# Reading an antibody interface with a DUF952 protein

The starting design was an antibody Fv, a paired heavy and light variable domain, set against a DUF952 domain-containing protein.

Target sequence: MALIFHLTYKDAWEAAKPTGEYAAPSLVEEGFIHCSKDIPQLLKVSARLYPGDANLLVLDVDLDKLNSPIKEEPSRSGEIYPHIYGMLNADAVVRERVLKVDADGQHFLEV

Starting design: VH: QVQLQESGPGLVAPSQSLSITCTVSGFDFTRHDFNWVRQPPGKGLEWLGMIEVDGYTDYNSALKSRLSISKDNSKSQVFLKMNSLHTDDTARYYCARQAMTYLLYWGQGTTVTVSS VL: DIVLTQSPASLSASVGETVTITCRASGNINNVLAWYQQKQGKSPQLLVYYADKLKDGVPSRFSGSGSGTQYSLKINSLQPDDFGSYYCQHDDGSSITFGGGTKLEIK

In silico complex, binder last:
């Protein structure tokens, strides 16, 4: 089962979930939803863009259930990130995890 | 809706300093990188520098000794300062929000004329 | 230190024609290339990112292509609104570089 990971706010996901599909703000602004290939890549993003933020949720997205196409595209550093070009159908999300903050302000996921 | 708006002095004398403010609205200012780009009359685009989410800055190497970019998260503003102006610094100055490797949203720009 | 060489510097064409603008990079940029349109008196607007991806709302008569060091912007069936200047752009992780621009004028 091939997974990619999306970082979102809990309230944004809870608002979208009953509609059956989710659109991150980037879908409207940039044309795609930002994802990460694995948890280490996601934690780099969370540390850079959301330092110390305790309101984050990690969505595990099953590529076999996803309706929209994936494209793998480079960041400024050259690191490749998966992008969802379209709406994220809610039934492709197979796990939701709270992204925790430790005493030093670092993000982590419980095992 | 996303908006970036530059505000600058219009006319500045040679050897003085230039300060331009980019005021941003319509998105979370604290989660984006911002760039400054200028365009002399009738000429092409020249990148000046950028400021990242964490405050890290990069500058055009040819201009770096005269440039300073800063921001104020509480006001959603990005600032450009350029010292030791000469007439070749006459240009339209733009701020732009970066997405990945490209400049997704641009301000309308503000014209600065350097003349005695 | 990537240098972008854009050609031609200026181009005259008629409505309905197809034109191609090129951007050559001094080294391999791995499709990290954007194209901007700037109409007279306006700010630049993003057309293409990652060499061949159209920004939402850009007409499908625009297309980007290329790889390695050679990139092109093609405009099929020119419309009056397409006249203006075009710039390619690369980000190498520490600086942004623009091509010299191509001015597209009505013949």
């Amino acid at each position: 089962m091939a997974l990619i990971f999306h970082l979102t706010y809990k309230d944004a996901w809870e608002a979208a979930k009953p509609t059956g599909e989710y659109a991150a703000p980037s879908l409207v602004e940039e044309g795609f939803i930002h994802c990460s290939k694995d948890i280490p890549q996601l934690l780099k993003v969370s540390a850079r863009l959301y330092p110390g933020d305790a309101n984050l949720l990690v969505l595990d997205v099953d590529l076999d259930k996803l309706n929209s196409p994936i494209k793998e595209e480079p960041s400024r550093s050259g690191e490749i990130y998966p992008h969802i070009y379209g709406m994220l159908n809610a039934d492709a999300v197979v796990r939701e995890r709270v992204l925790k903050v430790d005493a030093d302000g670092q993000h982590f996921l419980e095992v | 809706q996303v908006q970036l708006q530059e505000s600058g002095p219009g006319l500045v004398a040679p050897s003085q300093s230039l300060s331009i403010t980019c005021t941003v609205s319509g998105f979370d200012f604290t989660r984006h990188d911002f760039n400054w780009v200028r365009q002399p009359p009738g000429k092409g685009l020249e990148w000046l520098g950028m400021i990242e989410v964490d405050g890290y800055t990069d500058y055009n190497s040819a201009l770096k000794s005269r440039l300073s970019i800063s921001k104020d998260n509480s006001k959603s503003q990005v600032f450009l300062k350029m010292n030791s102006l000469h007439t070749d610094d006459t240009a339209r100055y733009y701020c732009a929000r970066q997405a990945m490797t490209y400049l997704l949203y641009w301000g309308q720009g503000t014209t600065v004329t350097v003349s005695s | 230190d990537i240098v972008l060489t854009q050609s031609p510097a200026s181009l005259s064409a008629s409505v309905g024609e197809t034109v191609t603008i090129t951007c050559r990079a001094s080294g391999n940029i791995n499709n990290v290339l954007a194209w901007y349109q700037q109409k007279q008196g306006k700010s630049p607007q993003l057309l293409v990112y990652y060499a061949d991806k159209l920004k939402d709302g850009v007409p499908s008569r625009f297309s980007g292509s290329g790889s390695g060091t050679q990139y092109s912007l093609k405009i099929n069936s020119l419309q009056p609104d397409d006249f203006g200047s075009y710039y390619c752009q690369h980000d190498d992780g520490s600086s942004i570089t623009f091509g010299g621009g191509t001015k597209l004028e009505i013949k």

Numbering is sequential along each chain. Binder residues are marked heavy or light, and all others belong to the target. Heavy CDR-H1 lay against Tyr9 and the stretch from Arg48 to Asp53, while CDR-H3 reached Glu29, Glu30 and His34. Light CDR-L2 covered Lys71 to Pro74, and both chains met at Arg76.

Every structure and every verdict on binding came from computation rather than measurement. Each round altered the parent, the best design up to that point.

## Charged contacts of CDR-H1 and CDR-L3

Consider heavy D33M, which removed an aspartate salt-bridged to the helical Arg48. Predicted binding fell sharply, and the complex could not be modelled with confidence. Methionine cannot pair with a positive charge, which probably explains the loss.

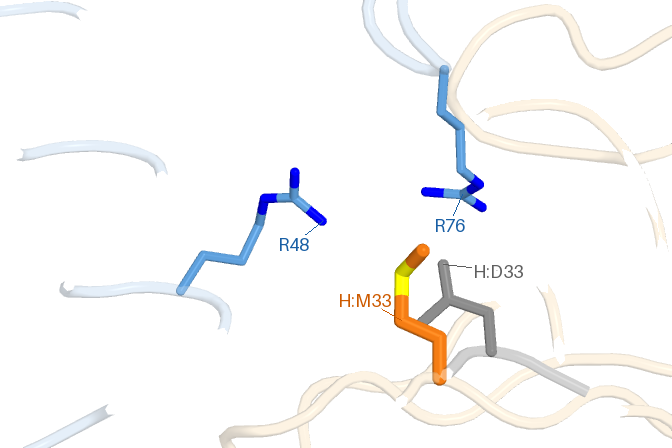
Heavy D33M beside Arg48 and Arg76, with the old side chain gray, the new one orange and target residues blue. The close-ups each come from a single predicted structure, whose polar contacts are dashed; some don't hold up in repeat predictions, and the text doesn't count them.

Heavy R31K replaced an arginine that hydrogen-bonded to Tyr9 and the Leu49 backbone, rested on Tyr50 and paired with Asp53. The computed verdict was neutral, so the parent stayed. Lysine kept the backbone bond and lay against Leu49 and Tyr50, while heavy Val53 gained contact with Arg48. The links to Tyr9 and Asp53 seemed dispensable in this setting.

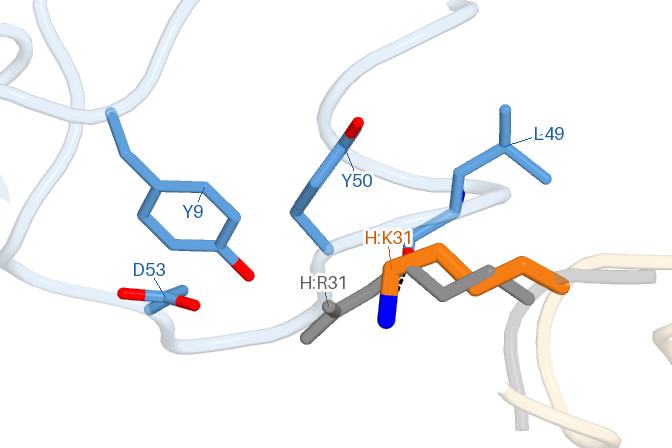
Heavy R31K with Tyr9, Leu49, Tyr50 and Asp53.

Light D91G removed a side chain that lay against Arg76 and formed a salt bridge with it. With glycine in place, the design was predicted to bind far worse than the parent, and no reliable pose emerged. Losing the countercharge was a likely cause, though added loop flexibility may have contributed.

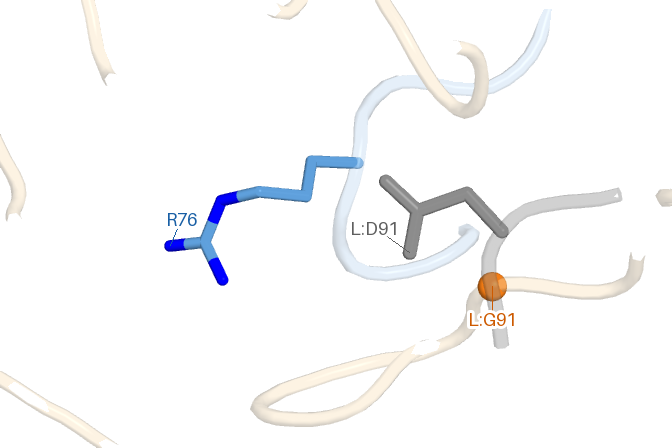
Light D91G with Arg76.

## CDR-H3 and the surface from Glu29 to His34

Heavy Y105R exchanged a tyrosine that rested on Glu29. Once arginine was in the sequence, expected affinity was much lower and the binder's placement uncertain. An opposite charge looks attractive here, but heavy Arg97 already paired with Glu29, and a second arginine may have repelled it.

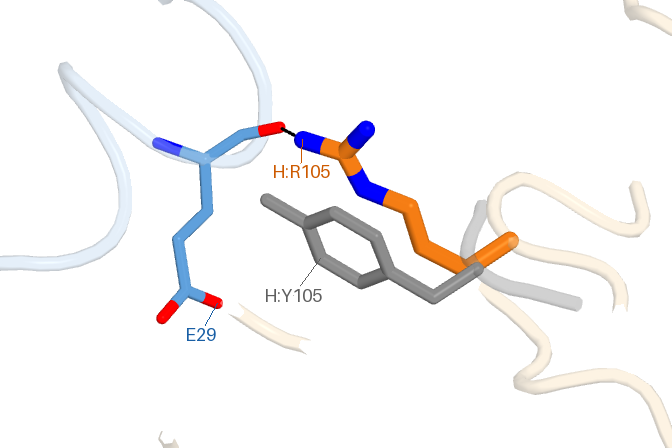
Heavy Y105R with Glu29.

Next door, heavy Leu104 also touched Glu29. What L104M produced was essentially unaltered predicted binding, and it was not retained. Methionine shifted to Glu30 and heavy Arg97 gained a salt bridge there, but neighboring contacts with His34 and Phe32 were lost. The changes plausibly cancelled.

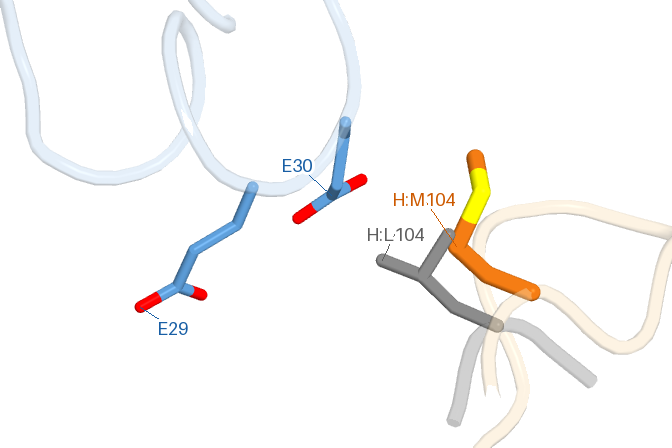
Heavy L104M with Glu29 and Glu30.

Consider heavy A99K + light Y49K, where the alanine had touched Glu30 and the framework tyrosine had lain against Phe32 and Tyr85. The pair greatly worsened modelled binding and left no trustworthy pose. Crowding at the small alanine site or loss of aromatic packing could each have been responsible.

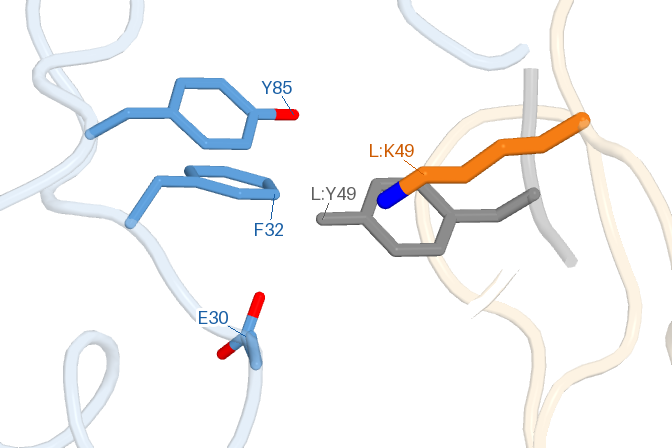
Light Y49K with Glu30, Phe32 and Tyr85.

Heavy M100E replaced a methionine nestled against His34, Ser75 and His83. The computed verdict was favorable, and this design became the parent. Glutamate stayed against His34 and hydrogen-bonded to it, while light Tyr50 gained contact with His83. A carboxylate can accept a hydrogen bond from histidine, which apparently suited this site better than nonpolar contact alone.

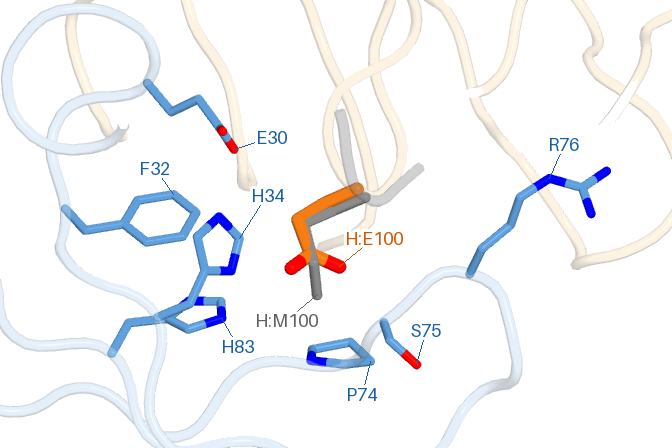
Heavy M100E with surrounding residues, including His34, Ser75 and His83.

## The light chain and its neighbors across the site

Light G93F added a ring to a residue whose backbone hydrogen-bonded to Arg76. With it in place, the binder underperformed the parent in the predictions. The backbone bond survived and phenylalanine touched Pro74, Ser77 and Gly78, but light Asp91 lost its packing against Arg76. The extra bulk may have disturbed the fit around that arginine.

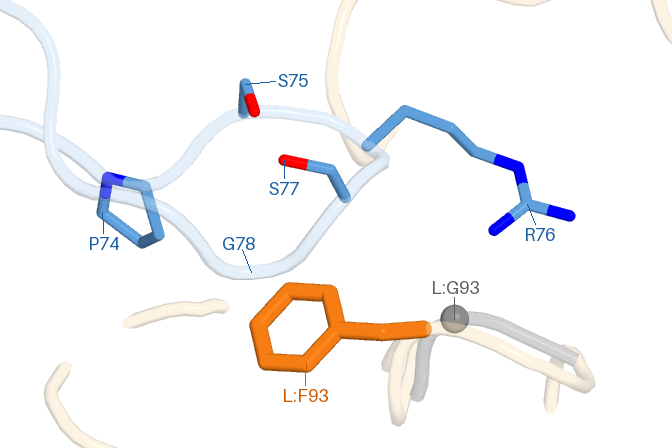
Light G93F with the stretch from Pro74 to Gly78.

In heavy Q98I + light V32Y, the glutamine had only grazed Arg76 and the valine had rested on Pro74. Once both substitutions were present, expected affinity was far lower, with no dependable model of the complex. Tyrosine may have been too large, or isoleucine may have upset CDR-H3, but their effects could not be separated.

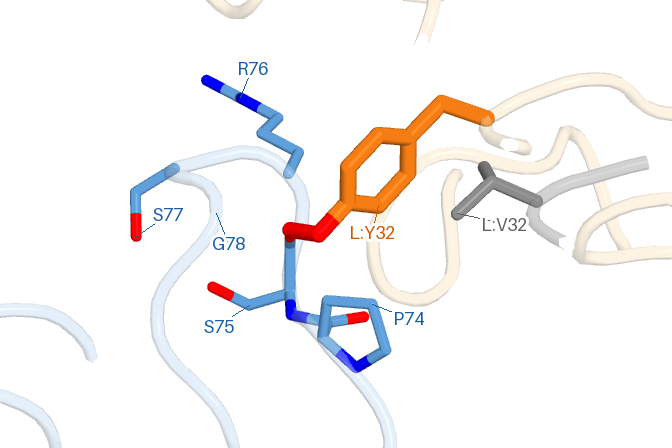
Light V32Y with the stretch from Pro74 to Gly78.

Heavy Y102W + light D56P changed a tyrosine that brushed Glu30 and Phe32 and an aspartate with no lasting target contact. The pair produced tighter predicted binding, and both were carried forward. Tryptophan settled against Phe32, and proline against Glu29, Glu30 and Gly31. Better packing and removal of a negative charge near the glutamates were both plausible contributions.

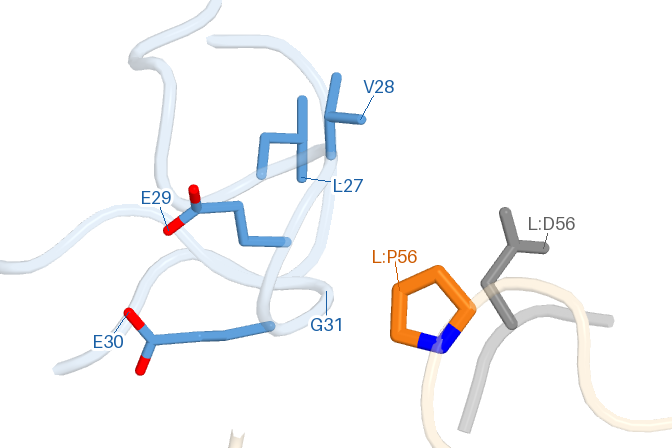
Light D56P with the stretch from Leu27 to Gly31.

Consider light Y50W + D91Y. The tyrosine had touched Phe32, Glu73, Pro74 and His83 and hydrogen-bonded to the Pro74 backbone, while the aspartate had paired with Arg76. Modelled binding worsened. Tryptophan retained only packing on Pro74, and the new tyrosine offered Arg76 a hydrogen bond in place of a salt bridge. Heavy Asp58 also lost a salt bridge it had formed with Arg76, so either substitution could have been costly.

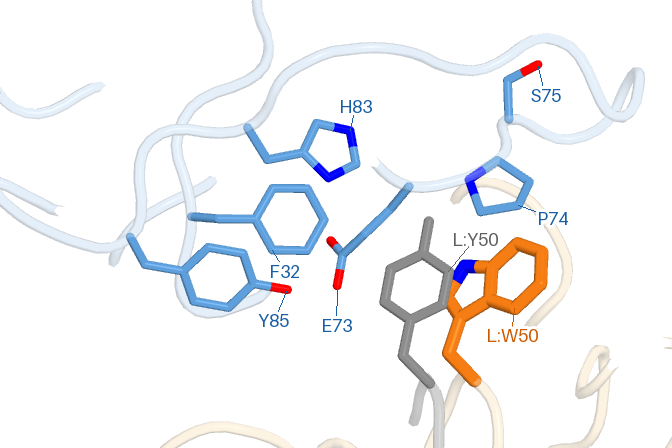
Light Y50W with nearby residues, including Phe32, Glu73, Pro74 and His83.

Light G93W revisited the glycine whose backbone bonded to Arg76, and the computed verdict was unfavorable. Tryptophan kept that bond and touched Arg76 and Ser77, but heavy Asp58 lost Arg76 and heavy Val53 lost Arg48. As with phenylalanine, a large ring seemed to gain local contact at its neighbors' expense.

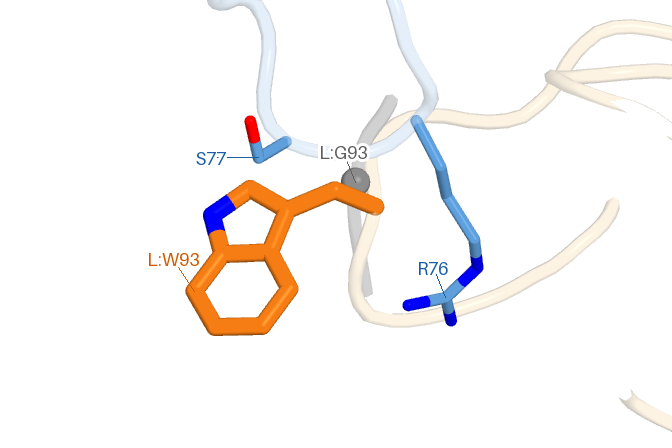
Light G93W with Arg76 and Ser77.

## CDR-H1 and CDR-L2 at the edges

Heavy R31A + light V32G trimmed the arginine contacting Tyr9, Leu49, Tyr50 and Asp53, along with a valine now barely reaching Pro74. This design was predicted to underperform the parent. Alanine touched only Tyr50, glycine made no steady contact, and light Lys53 came close to the like-charged Lys71. Since lysine had been tolerated at heavy 31, its reach and backbone bond may have mattered, although V32G clouded the comparison.

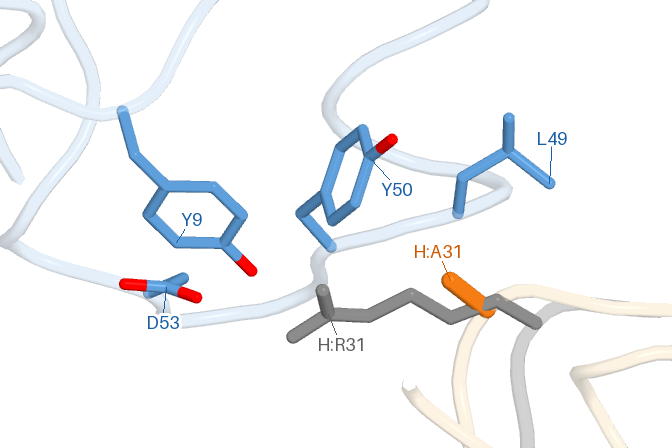
Heavy R31A with Tyr9, Leu49, Tyr50 and Asp53.

Heavy A99T + light P56D altered the alanine touching Glu30 and the proline lying along Glu29 to Gly31. Once both were made, expected affinity was lower. Threonine still touched Glu30, whereas the restored aspartate had no stable contact. This supported a role for proline without isolating it.

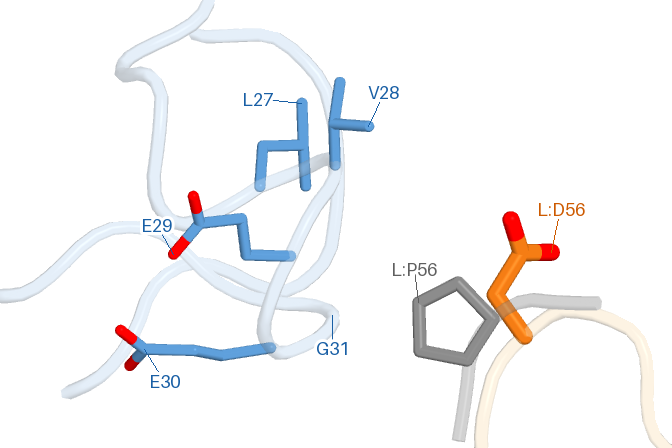
Light P56D with the stretch from Leu27 to Gly31.

Light K53S shortened a lysine that paired with Glu73 and leaned on Tyr85. It produced tighter predicted binding and was kept. Serine hydrogen-bonded to Lys71, while light Tyr49 gained contact with Tyr85. Removing a positive charge near Lys71 may have outweighed the lost salt bridge.

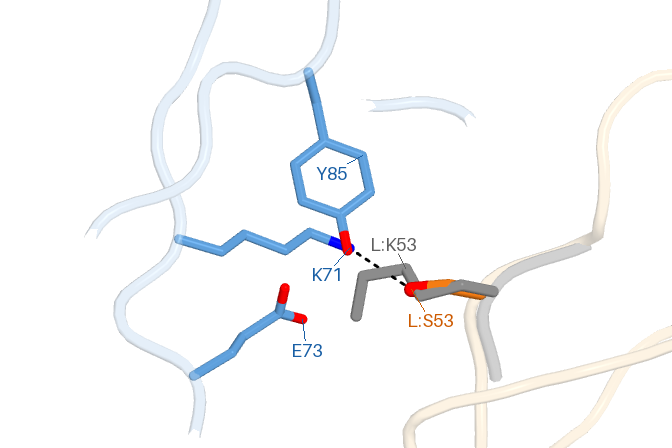
Light K53S with Lys71, Glu73 and Tyr85.

## The interface as a whole

The best design carried heavy M100E + Y102W and light K53S + D56P. It had a confidently modelled interface and was predicted to bind far better than the start.

Final design: VH: QVQLQESGPGLVAPSQSLSITCTVSGFDFTRHDFNWVRQPPGKGLEWLGMIEVDGYTDYNSALKSRLSISKDNSKSQVFLKMNSLHTDDTARYYCARQAETWLLYWGQGTTVTVSS VL: DIVLTQSPASLSASVGETVTITCRASGNINNVLAWYQQKQGKSPQLLVYYADSLKPGVPSRFSGSGSGTQYSLKINSLQPDDFGSYYCQHDDGSSITFGGGTKLEIK

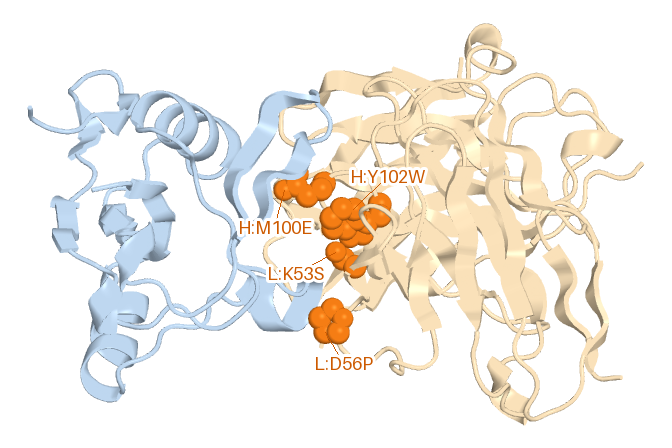
The final complex, with the target pale blue, the binder pale orange and side chains that differ from the start as orange spheres.

The predictions favored acidic side chains at heavy 33 for Arg48, light 91 for Arg76 and heavy 100 for His34. They favored tyrosine at heavy 105 against Glu29, glycine at light 93 and small, neutral serine at light 53 facing Lys71. Heavy 31 accepted either arginine or lysine, and heavy 104 either leucine or methionine.

Evidence from paired substitutions was less direct, but supported heavy Trp102 against Phe32, light Pro56 along Glu29 to Gly31, and keeping light Tyr49 and Tyr50. The predictions argued against stripping the acidic partners from the target's arginines, placing large rings at light 93, or adding positive charge simply because a glutamate lay nearby.